Side-chain replacements in a minibinder against a heavy-metal-associated domain

The starting design is a helical minibinder of 76 residues that rests its second and third helices against a heavy-metal-associated domain-containing protein from Flavobacteriaceae. The target sequence may represent just one domain of that protein.

Target: MKAIAKIGNLISNNDKLMILRNLGRIMDIRVIDLEVDTGKLIFLYYSPIALEQVKQELWRIGYPIRHFKFLSTLCPNLQDDSSTETAFA

Starting design: SEEERRERLRREFFRAARYFLKNADKMSEKELDRTMVMIIRLLFALEEEGEEPEEEVRRRYEAALRYYRYYRRLRA

Modelled complex:
Amino acid sequence: MKAIAKIGNLISNNDKLMILRNLGRIMDIRVIDLEVDTGKLIFLYYSPIALEQVKQELWRIGYPIRHFKFLSTLCPNLQDDSSTETAFA
Amino acid sequence: SEEERRERLRREFFRAARYFLKNADKMSEKELDRTMVMIIRLLFALEEEGEEPEEEVRRRYEAALRYYRYYRRLRA
Repeated sequence: MKAIAKIGNLISNNDKLMILRNLGRIMDIRVIDLEVDTGKLIFLYYSPIALEQVKQELWRIGYPIRHFKFLSTLCPNLQDDSSTETAFA
Repeated sequence: SEEERRERLRREFFRAARYFLKNADKMSEKELDRTMVMIIRLLFALEEEGEEPEEEVRRRYEAALRYYRYYRRLRA
């Protein structure tokens, strides 16, 4: 599953390095991109807990997420995500 | 209006959380994950509509997380 988050207080490469270091501790995510100029974090999450952990961790270290966008209508990578969705109704 | 959207999100959040808390013990691994993601997305949308979610929203969310962690571990 893919999410895009707008990150507050992300203004320098040092902020980016801090964010990436701390997100590297979270199981079940993969960071695709973190763009300083736009404040956008693009990542994959493989469990609900990982999604919540990203939000909580970024808040903890001073880079709060301002809003999320979940790409339900744009699906550039749904095939990689679909294997976990097929089991039942 | 933004108030109408926030109220719809609030109703959907409580509906999803109530369903989850009542049925988590009977949900499969995939049902737990799917339903918990829905609850989290609704909470995030409520937070984006403005002020911090009210205390009752926060309490229900925290309960849903505890149930999720407990029952998800039992399924794993």

The binder's second helix supplies most of the interface. Its Asp33, Met36, Val37 and Ile40 gather around target Pro48, while its Arg41 lies against target Phe70 and its Phe44 covers target Leu51, Lys55, Phe68 and Phe70. Further along, binder Glu47 forms a salt bridge with target Lys55, and binder Glu48 hydrogen-bonds to the backbone of target Phe68. From the third helix, Tyr61 meets target Glu52, and Tyr68 meets target Pro48 and Ile49.

Structures and outcomes alike are computational: a prediction, not an assay, decides each comparison. Each candidate is made from the best design so far, called the parent, and compared with it. All replacements are in the binder.

Upon Y61L+R69E, the complex with the target is predicted to form less readily. In the parent's third helix, Tyr61 leans on target Glu52 and Arg69 grazes target Ile49. The candidate cannot be placed reliably, so its contacts are unknown. Either the loss of the aromatic ring or the added negative charge could be responsible, and neither replacement is kept.

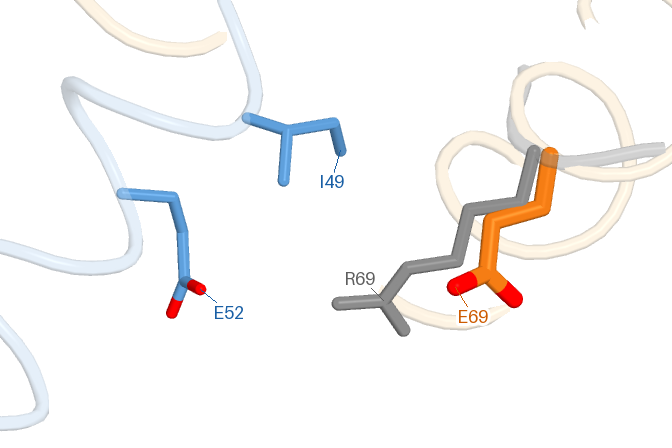
R69E laid onto the parent's pose, with the old side chain in gray, the new one in orange, and target Ile49 and Glu52 in blue. Here and below, any dashes link polar atoms that lie close in one sampled model; the text counts only contacts that most of the models share.

The L65R change seems to hurt predicted binding. Leu65, also in the third helix, only brushes target Ile49 and Glu52. An arginine might in principle pair with that glutamate, but no dependable pose emerges, which suggests that a long, charged side chain fits here less well than a compact nonpolar one.

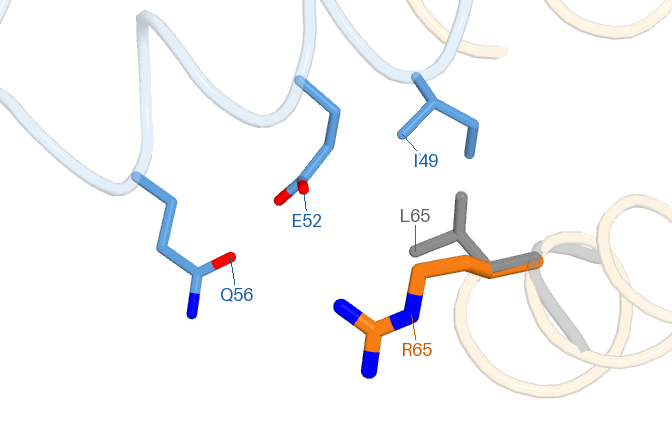
L65R on the parent's pose, with target Ile49, Glu52 and Gln56.

It seems from the prediction that the S28G+F44K candidate binds less strongly than the parent. Ser28 lies in a loop with no lasting target contact, whereas Phe44 covers the largely nonpolar patch around target Leu51, Phe68 and Phe70. The candidate's placement is uncertain. Putting lysine on this patch, beside the like-charged target Lys55, is the likelier cause, although the glycine is not tested separately.

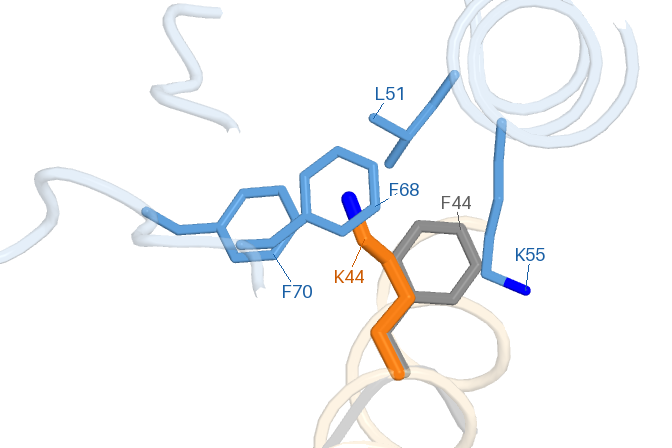
F44K on the parent's pose, with target Leu51, Lys55, Phe68 and Phe70.

The E12M+D33S candidate is expected to gain affinity for the target. Glu12 in the first helix has no stable contact, but methionine there reaches target Leu74 as the binder shifts. Ser33 lies against target Pro48, as the aspartate does. Both a new hydrophobic contact and the removal of a charge beside the proline are plausible benefits. The pair is carried forward in the new parent.

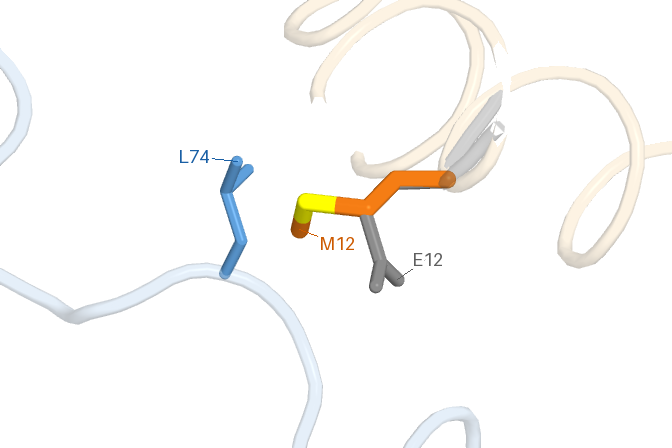
E12M and target Leu74, with the earlier binder laid onto the candidate's pose.

Against the target, the V37D candidate is predicted to perform better than the parent. Val37 in the second helix touches target Tyr45 and Pro48, while aspartate lies against target Met1 and Tyr45 and hydrogen-bonds to the tyrosine. The binder moves, and its Ser33 leaves target Pro48. A carboxylate is a good acceptor for a tyrosine hydroxyl, so the new bond probably outweighs the lost packing. This candidate becomes the parent.

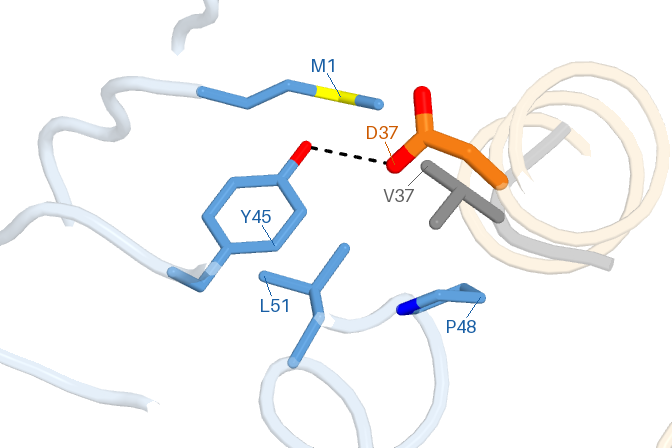
V37D with target Met1, Tyr45, Pro48 and Leu51.

With R18Y+Y68I, the modelled complex forms far less readily. Arg18 in the first helix has no regular partner on the target, but Tyr68 covers target Pro48 and Ile49. Aromatic rings pack well against proline, and a shorter, branched isoleucine may fail to span that surface. This remains an inference, since two residues change and the candidate has no trustworthy pose.

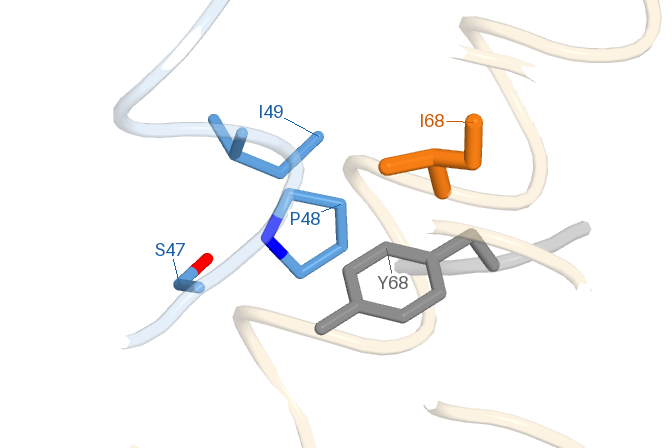
Y68I on the parent's pose, with target Ser47, Pro48 and Ile49.

The Y19I change seems to do essentially nothing to predicted binding. Tyr19 in the first helix makes no consistent contact, and isoleucine finds Phe88 near the end of the target chain. The pose also shifts, separating binder Met38 from target Leu78. The gain and loss may cancel, and the parent is retained.

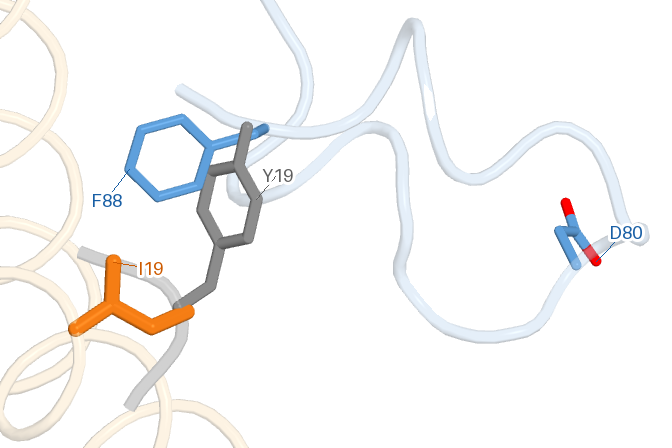
Y19I with target Asp80 and Phe88.

The M38I+L42F candidate appears, as modelled, to bind less strongly than the parent. In the second helix, Met38 reaches target Cys75 and Leu78, whereas isoleucine merely skims target Leu74. Binder position 42 contacts that same leucine both before and after. The lost reach of methionine is thus the more visible explanation, though the bulk of phenylalanine may contribute.

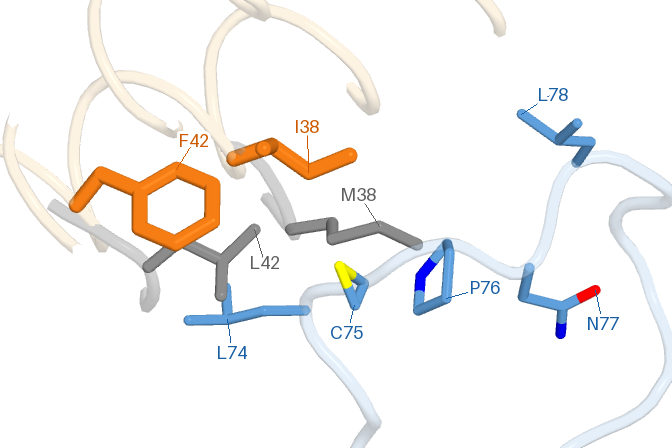
M38I+L42F with target Leu74, Cys75, Pro76, Asn77 and Leu78.

The R41E+Y61F candidate is expected to suffer a large loss of affinity. In the parent, Arg41 lies against target Phe70 and Leu74 and hydrogen-bonds to the backbone and side chain of target Ser72, while Tyr61 hydrogen-bonds to target Glu52. Glutamate cannot replace arginine as a donor, and phenylalanine lacks the tyrosine hydroxyl. No reliable pose is found, perhaps because both helices lose a polar anchor at once.

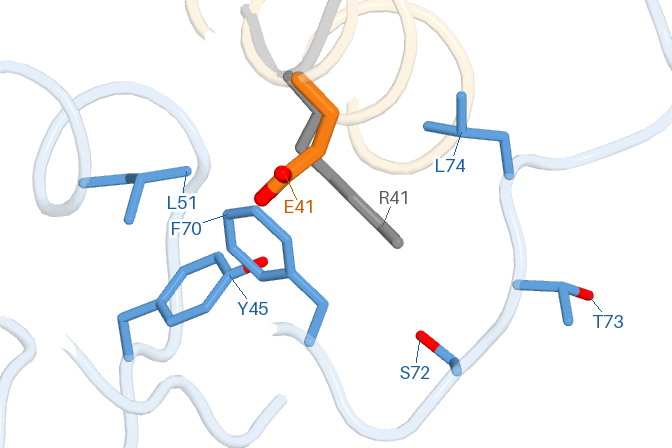
R41E on the parent's pose, with target Tyr45, Leu51, Phe70, Ser72, Thr73 and Leu74.

Against the target, E48N+L65I is computed to perform worse than the parent. Asn48 preserves the glutamate's contact with target His67 and its bond to the backbone of target Phe68, and Ile65 sits more firmly on target Ile49 than leucine does. In the shifted pose, binder Phe44 gains target Phe70, while binder Asp37 loses its packing against target Tyr45. These mixed changes do not clearly explain the decline.

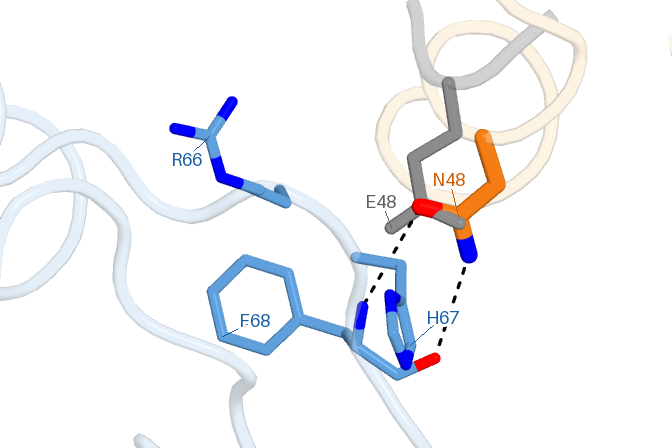
E48N with target Arg66, His67 and Phe68.

Upon R11K+E47Y, the complex is predicted to form much less readily. The first replacement conserves the charge at a first-helix site with no persistent contact. The second removes the carboxylate that pairs with target Lys55, and a neutral tyrosine cannot restore that salt bridge. This is the probable cause, although it is not isolated and the candidate's position on the target is unresolved.

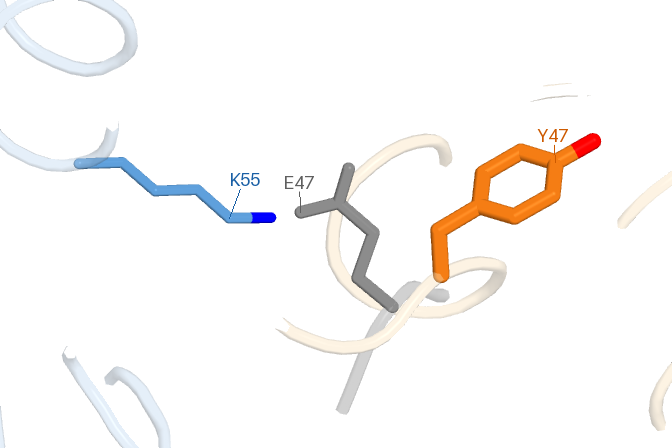
E47Y with target Lys55.

The M36L+F44I change seems to help predicted binding. Leu36 keeps the methionine's contact with target Pro48 and adds target Ile49. Ile44 retains target Lys55 and Phe68, trading target Leu51 and Glu52 for Phe70. As the binder resettles, its Ser33 and Leu65 engage target Pro48 and Glu52 respectively, while its Asp37 and Met38 release target Met1 and Leu78. The branched side chains may let the second helix seat more snugly, but neither can be credited alone. Both pass into the new parent.

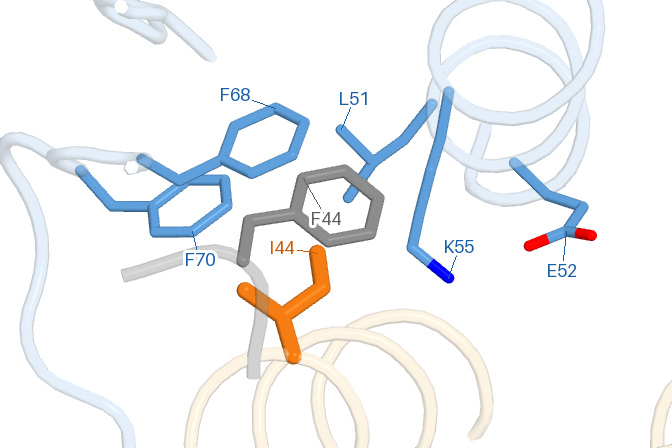
F44I with target Leu51, Glu52, Lys55, Phe68 and Phe70.

It seems that R41K+L43M binds less strongly than the parent in the prediction. Lys41 still lies on target Phe70, but lacks the arginine's contact with target Leu74 and its hydrogen bonds to target Ser72. Met43, like the leucine it replaces in the second helix, scarcely reaches target Lys55. The pose shifts as well, and this pair alone cannot show which replacement is responsible.

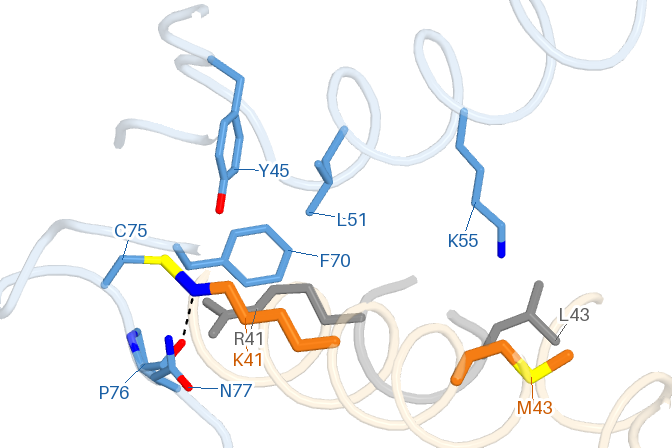
R41K+L43M with target Tyr45, Leu51, Lys55, Phe70, Cys75, Pro76 and Asn77.

The R41K candidate is expected to keep roughly the affinity of the parent. Lysine again holds target Phe70 while giving up target Ser72 and Leu74, so those losses are not enough to explain the preceding result. A long, flexible, positively charged side chain may matter more here than the particular hydrogen bonds. The parent keeps its arginine.

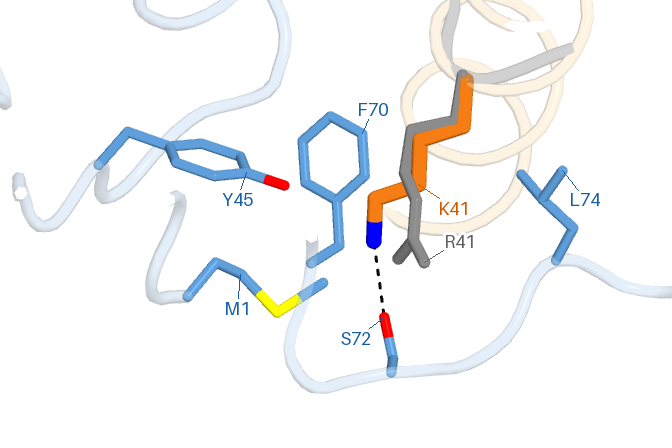
R41K and target Met1, Tyr45, Phe70, Ser72 and Leu74, with the earlier binder laid onto the candidate's pose.

Against the target, E29A+R41Y is predicted to perform far worse than the parent. Glu29, early in the second helix, has no settled contact, so suspicion falls on the loss of Arg41 from its place against target Phe70, Ser72 and Leu74. Unlike lysine, tyrosine offers neither positive charge nor a flexible chain. The candidate yields no credible pose against which to check this reading.

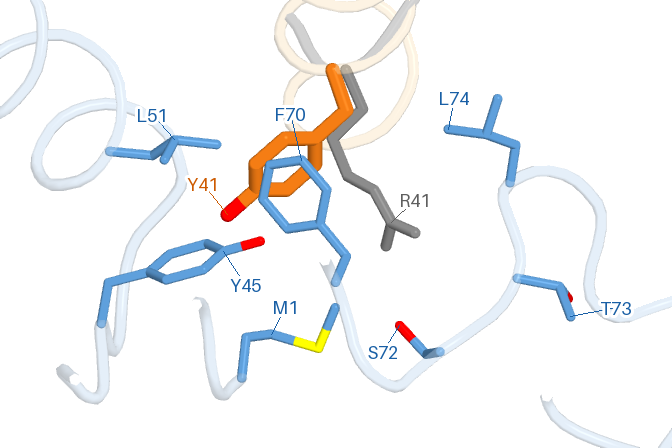
R41Y on the parent's pose, with target Met1, Tyr45, Leu51, Phe70, Ser72, Thr73 and Leu74.

With L43M alone, the modelled complex forms about as readily as before. Either side chain only grazes target Lys55, and added contacts of binder Asp37 with target Met1 and binder Ile44 with target Leu51 bring no clear benefit. The parent stands. R41K and L43M are therefore each tolerated singly but unfavorable together, possibly because small costs accumulate.

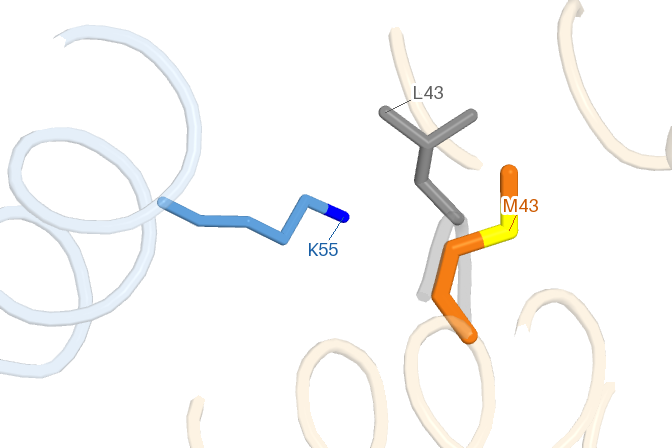
L43M with target Lys55.

The E48Y change seems to hurt predicted binding severely. Glu48 hydrogen-bonds to target His67 and to the backbone of target Phe68, whereas tyrosine rests on the histidine and makes neither bond. The binder shifts, and its Arg41 loses the bond to the backbone of target Ser72. This strand appears to favor a carboxylate over a bulky ring, a reading also compatible with the earlier decline of the candidate carrying asparagine here.

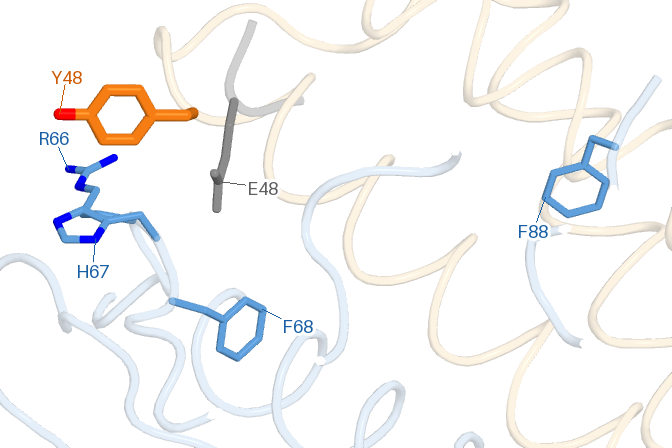
E48Y with target Arg66, His67, Phe68 and Phe88.

The R60L+E62S candidate appears, by computation, to bind more strongly than the parent. Neither third-helix position has a sustained target contact before or after, so the contacts do not explain the gain. An indirect effect on the binder's own helices is possible. Both replacements are carried forward.

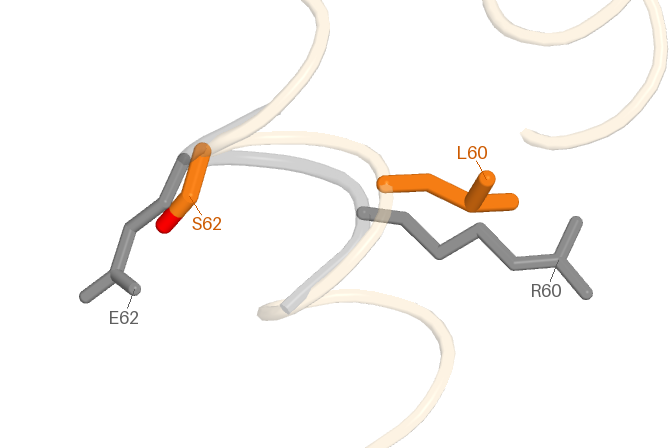
R60L+E62S, with no target residue near enough to be drawn.

The R41H candidate is expected to lose a great deal of affinity. In this parent, Arg41 lies on target Phe70 and bonds to the backbone of target Ser72. Histidine instead bonds to target Tyr45 and touches target Phe68, Leu71 and Cys75. In the altered pose, binder Leu36 leaves target Ile49 and binder Glu48 loses its bond to target His67. The short, mostly neutral ring seems to find new partners at the expense of the wider interface, and it is not adopted.

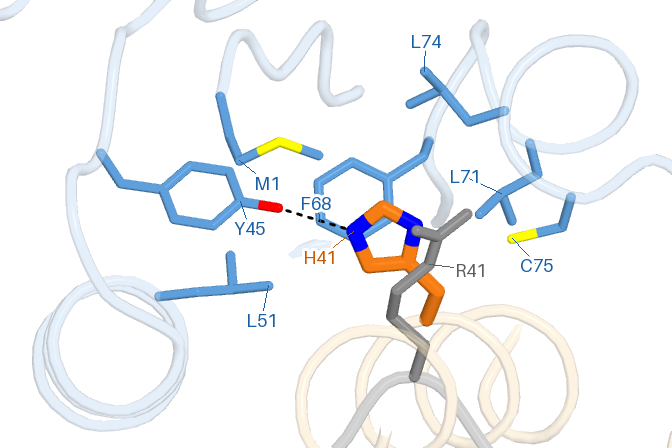
R41H with target Met1, Tyr45, Leu51, Phe68, Leu71, Leu74 and Cys75.

The best design overall carries E12M+D33S+M36L+V37D+F44I+R60L+E62S. It is predicted to bind far better than the starting design, and its interface is modelled with confidence.

Final design: SEEERRERLRRMFFRAARYFLKNADKMSEKELSRTLDMIIRLLIALEEEGEEPEEEVRRLYSAALRYYRYYRRLRA

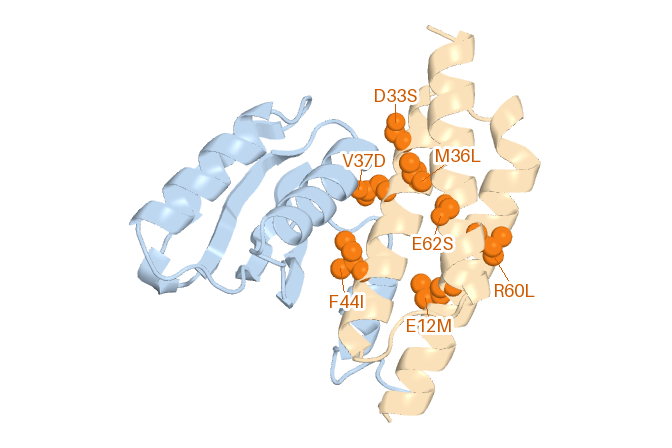
The whole final complex, with the target in pale blue, the binder in pale orange, and side chains that differ from the start as orange spheres.

The predictions favor a binder whose second helix combines nonpolar packing with well-placed charges. Binder Ser33, Leu36 and Ile40 surround target Pro48, and binder Ile44 provides a hydrophobic surface against target Lys55 and Phe68. Acidic side chains are favored at binder position 37, for target Tyr45, at position 47, for target Lys55, and at position 48, for target His67 and the Phe68 backbone. Binder position 41 calls for a long, positively charged side chain over target Phe70, either arginine or, with Leu43 retained, lysine. Around this core, binder Tyr61 and Leu65 meet target Glu52, binder Tyr68 and Arg69 meet target Ile49, and binder Met12 ends up against target Leu78.

The predictions argue most directly against histidine at binder position 41, tyrosine at 48 and arginine at 65. Paired replacements also suggest avoiding glutamate or tyrosine at 41, lysine at 44, and the removal of binder Met38, Glu47, Tyr61 or Tyr68. Extra contacts alone are a poor guide for this target, particularly when they come at the cost of the polar anchors along the binder's second helix.